Side-chain preferences of a nanobody against a Sphingomonas nucleotidyltransferase substrate binding protein

The target is a Sphingomonas nucleotidyltransferase substrate binding protein of the TIGR01987 family, or possibly one domain of it. The site is a largely helical surface, bordered by loops, where charged and polar side chains lie beside a hydrophobic patch.

Target sequence: MPHSDDLATPRWRQRLDEYARALVLLRCTDAIRRARPLTEAEEAGLIQFFNLTAELGWKTMALRLRSDGIDVPAAPLPAIRGAMRAGLIEDGDRWAAAIERRNRMAHVYDPAAFAALAVDIPGRFLSLFDALPGRMM

Starting nanobody sequence: EVQLVESGGGLVQAGGSLGLSCSASGLTFSTDSMGWYRQAPGKQREFVARIYPGDLAFYADTVKGRFTISRDNAKNTVYLQMNSLKPEDTAVYYCSSRDLNFREYWGQGTLVTVSS

A model of the two together, with the target as the first chain:
């Protein structure tokens, strides 16, 4: 059994590291947005980092649950519900809203949808995302 | 090659404060996440805090609001400021680094004793 690889960095912890690094990028891009208008390329980056953070969040939940022997489907809502039940997150409704927003933003670029997301990132989603790593440990 | 050296441990009374530091060499400090763990006698090592590039930090629930992790990339140093210390914070505190390939490195530890 390759015991050292499992003990050094379990897969859910590796995913959590990726999540945290994506969250740094999202925060950096939001800081730029707050200082000046973004270019269209930077708007795409903000969306991408939001979507990546939301995706890595539910995937981390699923892997963390599986590490405790809780089998969940590889899908966002089952992972969020399982994480709520296990006490890994407190606000499943906001997590579900983040996933819904990711799904909407994956389609046609819409300036009104972007403007709403840009308000909601600091007002609704950053505090939600910040809370995840501490509860996983 | 990689060396992490903790300092700042000692004896402190409950309610007091103590600052730890960890100097790193032989690694790419600016891209690594840095963390603090602790181990009380007879117990398993437990997570305390971790800080990522961009100064995003996370804490164990038992230390939130009392402990602060920070980093100085110019000095290759990570810090742990511990306030409102309790006897249950008594432990050997270990510095850790984790690189982009998820390899972890550990220091030798520094003893913190909190007396009532």
């Amino acid at each position: 059994m390759p015991h050292s690889d499992d003990l050094a960095t379990p897969r859910w912890r590796q995913r959590l590291d990726e999540y945290a690094r994506a969250l740094v990028l999202l925060r950096c891009t939001d800081a730029i947005r707050r200082a000046r208008p973004l270019t269209e390329a930077e708007e795409a980056g903000l969306i991408q980092f939001f979507n990546l953070t939301a995706e890595l969040g539910w995937k981390t939940m699923a892997l963390r649950l599986r590490s405790d022997g809780i089998d969940v489907p590889a899908a966002p809502l089952p992972a969020i519900r399982g994480a709520m039940r296990a006490g890994l997150i407190e606000d499943g409704d906001r997590w579900a809203a983040a996933i819904e927003r990711r799904n909407r933003m994956a389609h046609v670029y819409d300036p009104a949808a972007f403007a709403a997301l840009a308000v909601d990132i600091p007002g609704r989603f950053l505090s939600l995302f910040d809370a995840l790593p501490g509860r996983m440990m | 090659e990689v060396q992490l050296v903790e300092s700042g441990g000692g004896l402190v009374q409950a309610g007091g404060s103590l600052g730890l530091s960890c100097s790193a060499s032989g690694l790419t400090f600016s891209t690594d996440s840095m963390g603090w763990y602790r181990q009380a006698p007879g117990k398993q090592r437990e997570f305390v805090a971790r800080i990522y590039p961009g100064d995003l930090a996370f804490y164990a629930d038992t230390v939130k609001g009392r402990f602060t992790i920070s980093r100085d990339n110019a000095k290759n140093t990570v810090y742990l400021q511990m306030n409102s210390l309790k006897p249950e914070d008594t432990a050997v505190y270990y510095c850790s680094s984790r690189d982009l390939n998820f390899r972890e490195y550990w220091g030798q530890g520094t003893l913190v004793t909190v007396s009532s």

Numbering is sequential along each chain and follows no antibody scheme. Initially, the binder's CDR2 covers target Ala20, Leu23, Val24 and Pro133, and its Tyr52 hydrogen-bonds to target Asp17. CDR3 meets the polar region around target Gln14, Asp17 and Glu18, CDR1 reaches target Arg21, and framework Phe47 rests on target Met137.

All structures and effects described here are computed, not measured, and reflect how a predictive model rates the interface. Each mutant is built from and compared with the best design so far, called the template.

1. The first mutant combines Y59L in CDR2 with F102L in CDR3. Tyr59 only grazes target Gly134, whereas Phe102 lies against target Gln14, Asp17 and Glu18 and makes a backbone hydrogen bond to Thr9. The mutant is far less likely to bind, by the model, and is discarded. It has no reliable placement on the target; loss of the ring at 102 is a plausible cause, but the swaps cannot be separated.

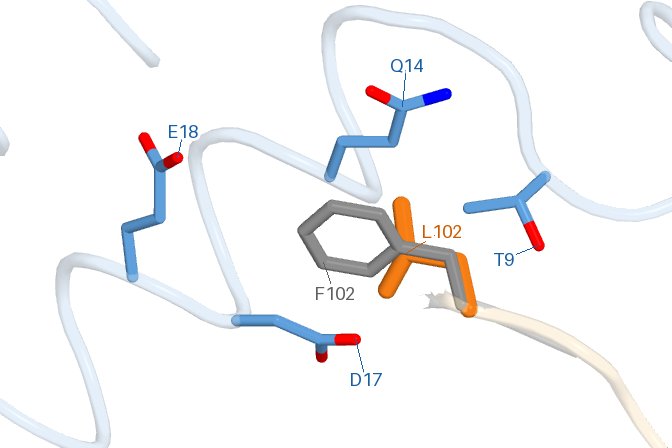
F102L overlaid on the template's pose near target Thr9, Gln14, Asp17 and Glu18, with the old side chain gray, the new one orange and target residues blue. Dashes in these pictures mark polar contacts in a single prediction; the text goes by what most predictions agree on, which may be fewer bonds.

2. F58L replaces a CDR2 ring that rests on target Asp130 and Pro133. This swap is expected to reduce affinity sharply, so Phe58 stays. The model cannot dock the mutant with confidence, which suggests that a branched side chain is no substitute for the flat aromatic face against proline.

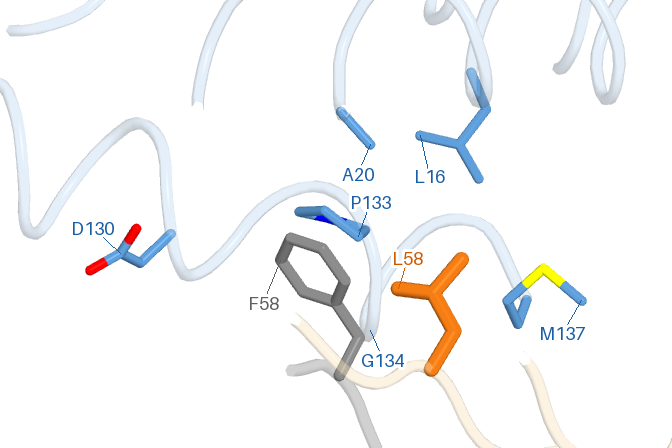
F58L among target Ala20, Asp130, Pro133 and Met137.

3. R98H and D99E alter adjacent CDR3 residues. Arg98 forms a salt bridge with target Asp17 but sits near the like-charged Arg13, while Asp99 brushes target Arg21. The model finds binding less likely, and neither swap is kept. No dependable pose emerges. Losing the salt bridge may matter, although either swap could be responsible.

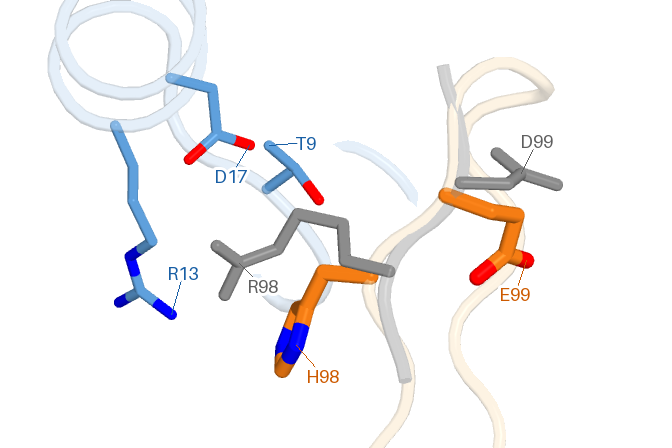
R98H and D99E overlaid on the template's pose near target Thr9, Arg13 and Asp17.

4. F102H changes the CDR3 ring lying against target Gln14, Asp17 and Glu18. Affinity is expected to improve, and the mutant becomes the template. His102 retains the backbone hydrogen bond to target Thr9 and the packing with Gln14 and Glu18, and adds a hydrogen bond to Glu18. A polar ring probably suits this polar surface better than a hydrocarbon one.

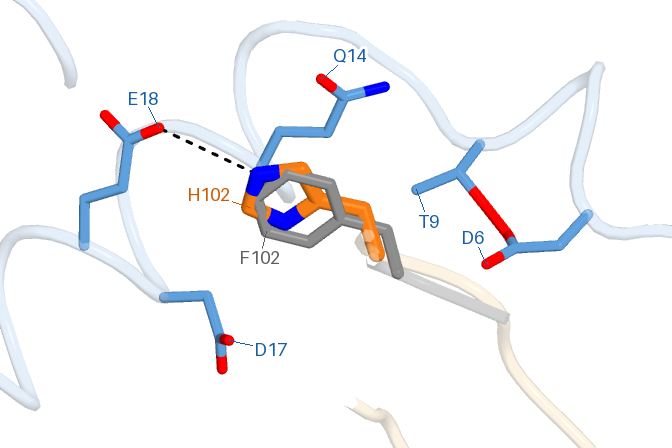
F102H beside target Thr9, Gln14, Asp17 and Glu18.

5. R98Y removes the CDR3 arginine that pairs with target Asp17 while pressing against Arg13. By the model, this mutant is more likely to bind, and it is carried forward. Tyr98 contacts target Thr9, Arg13 and Asp17 and hydrogen-bonds to Thr9, plausibly filling the space without charge repulsion. Elsewhere, binder Tyr37 reaches target Met137 and binder Arg50 approaches target Arg13, while His102 loses its contacts with target Glu18 and Phe58 leaves target Asp130.

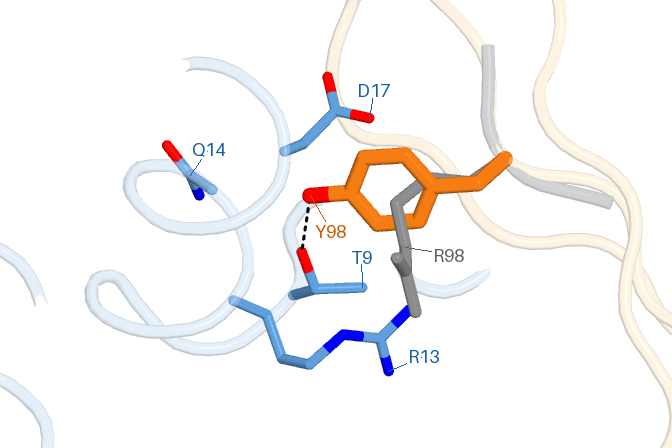
R98Y with target Thr9, Arg13, Gln14 and Asp17.

6. L56Y in CDR2 is paired with R103K in CDR3. Leu56 touches target Ala20, Leu23, Val24 and Arg27, and Arg103 touches target Leu7. Together the swaps are expected to enhance affinity, and both enter the template. Tyr56 gives up target Ala20 but extends to Asp130 and Pro133, hydrogen-bonding to the Asp130 backbone, whereas Lys103 has no persistent partner. The tyrosine's reach is the likelier explanation, though its contribution is not isolated.

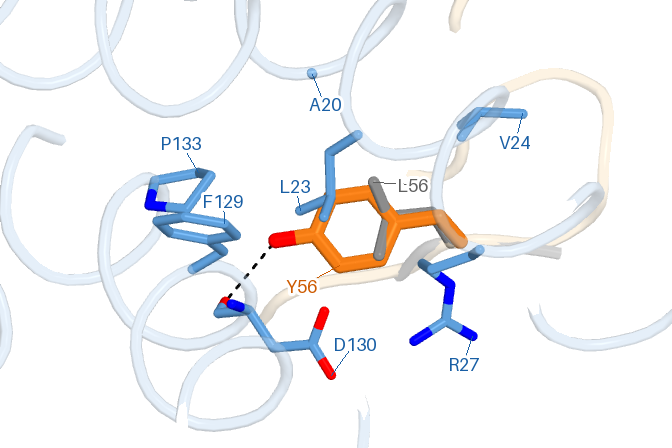
L56Y among target Leu23, Val24, Arg27, Asp130 and Pro133.

7. R50D reverses the charge of a CDR2 arginine lying close to target Arg13. Binding becomes much less likely in the model, so Arg50 remains. An acid might seem a natural partner for Arg13, yet no credible complex is found, and the contacts do not explain why.

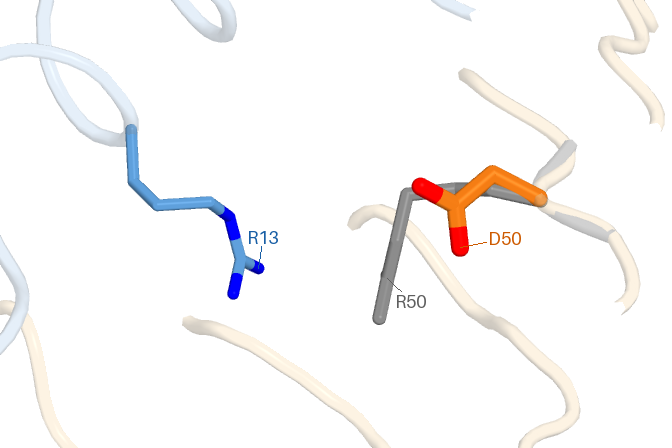
R50D overlaid on the template's pose near target Arg13.

8. D32T in CDR1 accompanies E104D in CDR3. Asp32 makes only glancing contact with target Arg21, while Glu104 forms a salt bridge with target Arg13. The pair is expected to reduce affinity and is set aside. The nanobody adopts a different pose, in which Asp104 pairs with target Arg27 and Arg34 and Thr32 has no stable contact. The shorter acid may fail to hold the original bridge, but the CDR1 swap could also contribute.

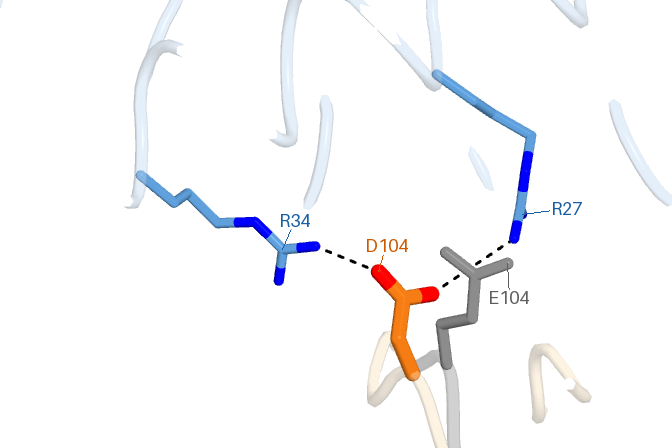
E104D near target Arg27 and Arg34, with the template overlaid on the mutant's pose.

9. Y98T puts a small polar residue in place of the CDR3 ring, which now rests on target Thr9 and Asp17. The model rates the mutant less likely to bind, and Tyr98 is retained. Thr98 merely skims target Arg21. Binder His102 regains its contacts with target Glu18, but these apparently do not offset the lost packing.

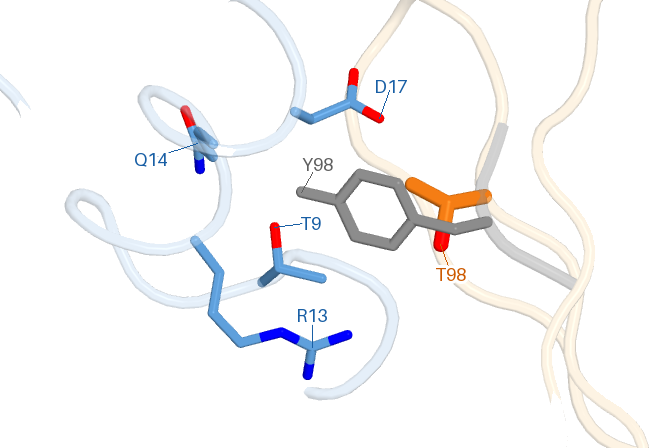
Y98T beside target Thr9, Arg13, Gln14 and Asp17.

10. Y98W enlarges the same ring over target Thr9 and Asp17. A large drop in affinity is expected, leaving the template unchanged. Trp98 contacts target Thr9, Arg13, Gln14 and Asp17 and makes a backbone hydrogen bond to Arg21, so the contacts alone do not account for the result. The bulkier indole may cover polar groups without satisfying them.

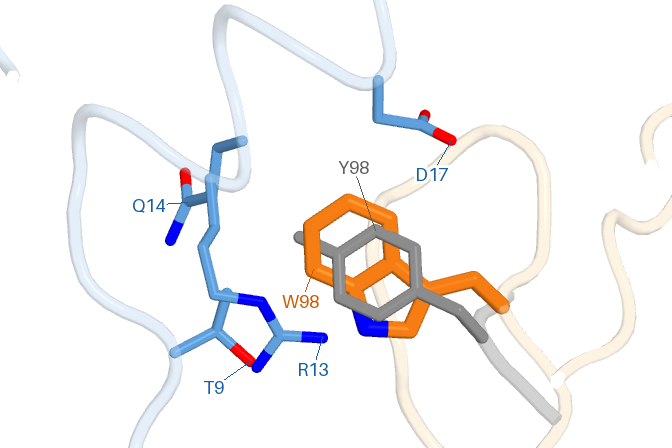
Y98W against target Thr9, Arg13, Gln14 and Asp17.

11. F58Y adds a hydroxyl to the CDR2 ring now seated on target Pro133 and Met137. The mutant is far less likely to bind, by the model, and is dropped. The pose shifts: Tyr58 lies on target Asp130 and Pro133, and target Met137 trades binder Tyr37 for Arg50 and Tyr52. Packing is also lost between Tyr52 and target Asp17, and between Tyr56 and target Leu23. The hydroxyl probably cannot be accommodated in the original nonpolar seat.

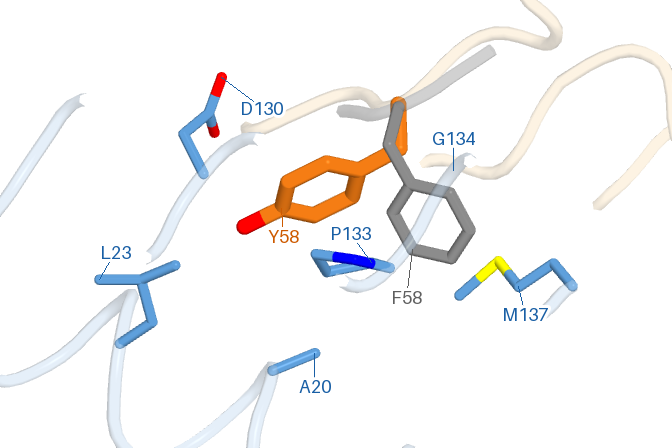
F58Y among target Ala20, Leu23, Asp130, Pro133 and Met137.

12. Y56K replaces the CDR2 tyrosine spanning target Leu23, Val24, Arg27, Asp130 and Pro133. It is expected to reduce affinity greatly and is not adopted. The model settles on no trustworthy pose. Lysine lacks the ring's broad surface and would presumably bring positive charge near target Arg27.

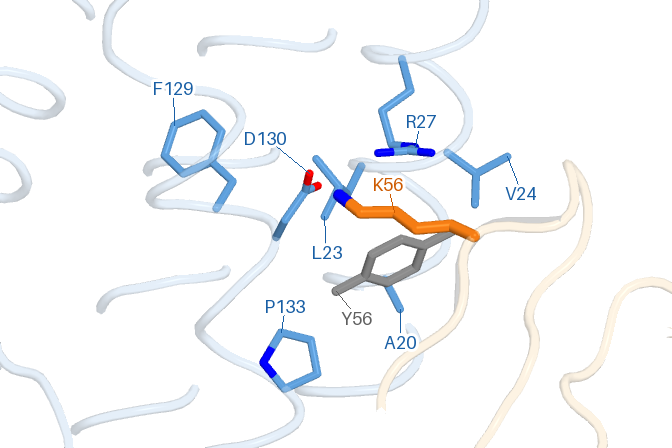
Y56K overlaid on the template's pose near target Leu23, Val24, Arg27 and Asp130.

13. P53Y in CDR2 is combined with Y98T in CDR3. Pro53 lightly touches target Arg21 and Val24, and Tyr98 covers target Thr9 and Asp17. The model judges binding much less likely, and the template stands. The mutant's placement is uncertain. Because Y98T alone costs less, the proline swap probably adds to the loss.

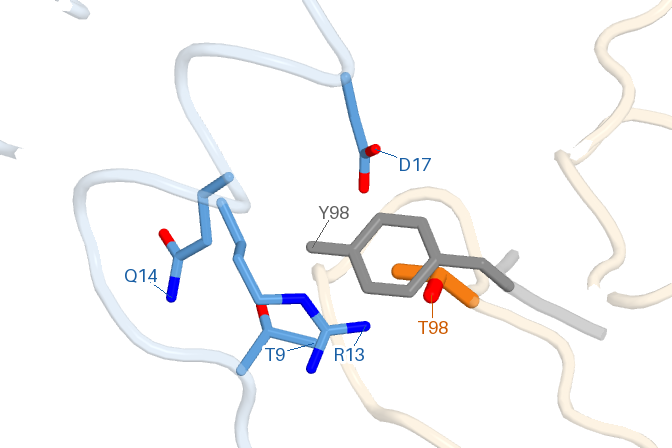
Y98T in the double mutant, with target Thr9, Arg13, Gln14 and Asp17.

14. P53L changes only that proline, at the margin of target Arg21 and Val24. Predicted affinity falls steeply, so Pro53 is kept. Leu53 finds no lasting contact, and binder Tyr56 loses its hydrogen bond to target Asp130 and its packing with Asp130 and Pro133. Proline's rigidity may shape CDR2 so that Tyr56 can reach them.

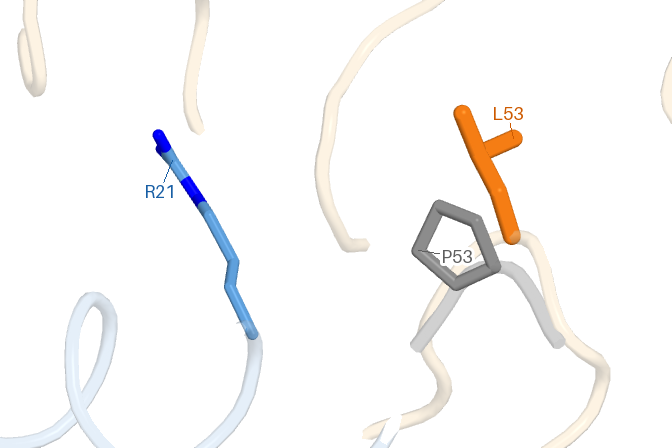
P53L beside target Arg21.

15. S33W substitutes tryptophan for a CDR1 serine that just reaches target Asp17 and Arg21. According to the model, the mutant is far less likely to bind, and Ser33 stays. No well-defined complex results, perhaps because there is too little room for an indole between the two proteins.

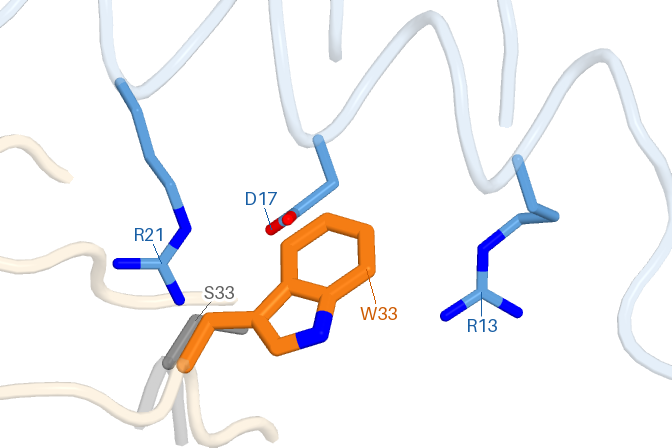
S33W overlaid on the template's pose near target Arg13, Asp17 and Arg21.

16. H102K replaces the CDR3 histidine that contacts target Gln14 and Asp17 and makes the backbone hydrogen bond to Thr9. The swap is expected to reduce affinity and is rejected. Lys102 still touches target Gln14 and forms a salt bridge with Glu18, but loses Thr9 and Asp17. An ion pair on a flexible chain seems to be worth less here than a seated polar ring.

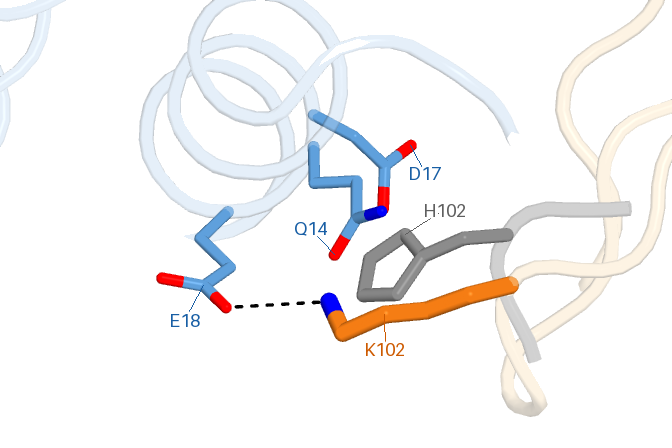
H102K with target Gln14, Asp17 and Glu18.

17. Y56L and Y98L exchange two binder tyrosines for leucine. Tyr56 links the target's Leu23 patch to Asp130 and Pro133, while Tyr98 lies on target Thr9 and Asp17. Binding is less likely, by the model, and both tyrosines remain. Leu56 holds only target Leu23, Val24 and Arg27, and Leu98 only target Asp17, although binder Phe58 gains target Ala20 and Asp130. Shorter reach at either position could explain the decline.

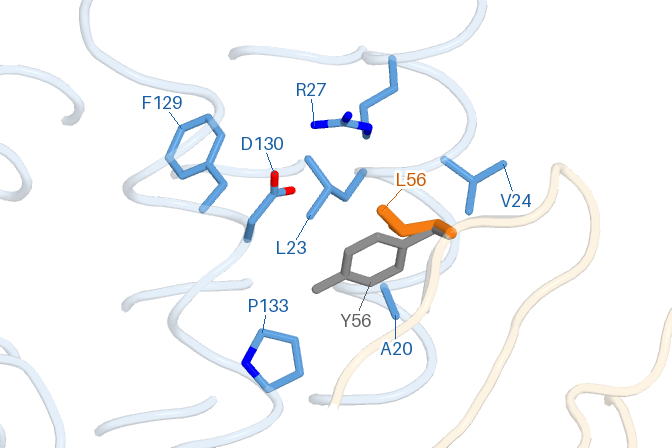
Y56L among target Leu23, Val24, Arg27, Asp130 and Pro133.

18. Y56V shortens the CDR2 side chain that stretches from target Leu23 to the Asp130 backbone. A severe reduction in affinity is expected, and the template is retained. The model cannot place this mutant reliably. Valine is hydrophobic but probably too short to span the patch.

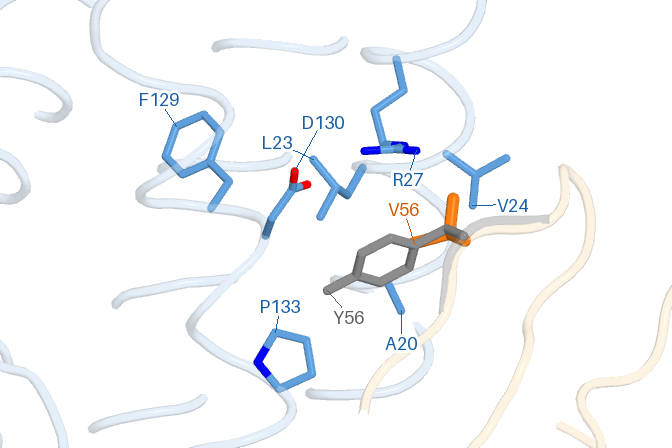
Y56V overlaid on the template's pose near target Leu23, Val24, Asp130 and Pro133.

The best design is mutant 6, which carries L56Y, R98Y, F102H and R103K. By the model, it is far more likely to bind than the starting nanobody, and its interface is predicted with confidence.

Final nanobody sequence: EVQLVESGGGLVQAGGSLGLSCSASGLTFSTDSMGWYRQAPGKQREFVARIYPGDYAFYADTVKGRFTISRDNAKNTVYLQMNSLKPEDTAVYYCSSYDLNHKEYWGQGTLVTVSS

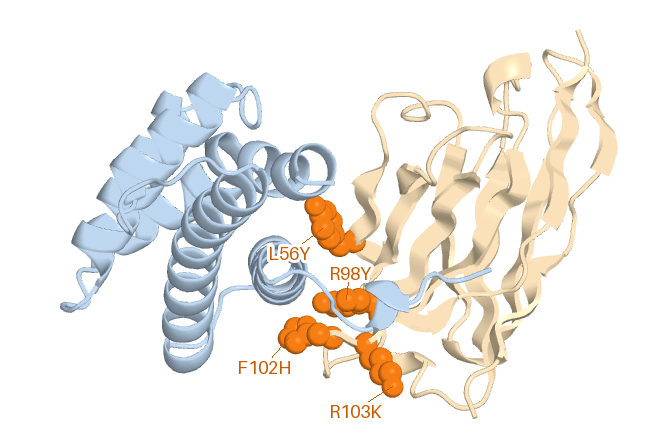
The final complex, with the target pale blue, the binder pale orange and side chains that differ from the start as orange spheres.

Against the hydrophobic part of the site, the predictions favor two CDR2 rings. Tyrosine at binder position 56 covers target Leu23 and Val24 while reaching the Asp130 backbone, although its advantage over leucine is seen only in double mutants. Phenylalanine at 58 suits target Pro133 and Met137 better than leucine or tyrosine does.

Against the polar part, around target Thr9, Gln14 and Asp17, they favor polar rings of moderate size in CDR3: tyrosine at 98 and histidine at 102. Supporting contacts in the modelled complex join binder Tyr52 to target Asp17, binder Glu104 to target Arg13, and framework Tyr37 and Phe47 to target Met137.

The predictions disfavor lysine or valine at binder position 56, tryptophan or threonine at 98, and long cationic side chains at 98 or 102, even when these form salt bridges. They also argue against replacing Pro53, putting a bulky ring at 33 or reversing the charge of Arg50, however little these binder residues appear to contribute directly.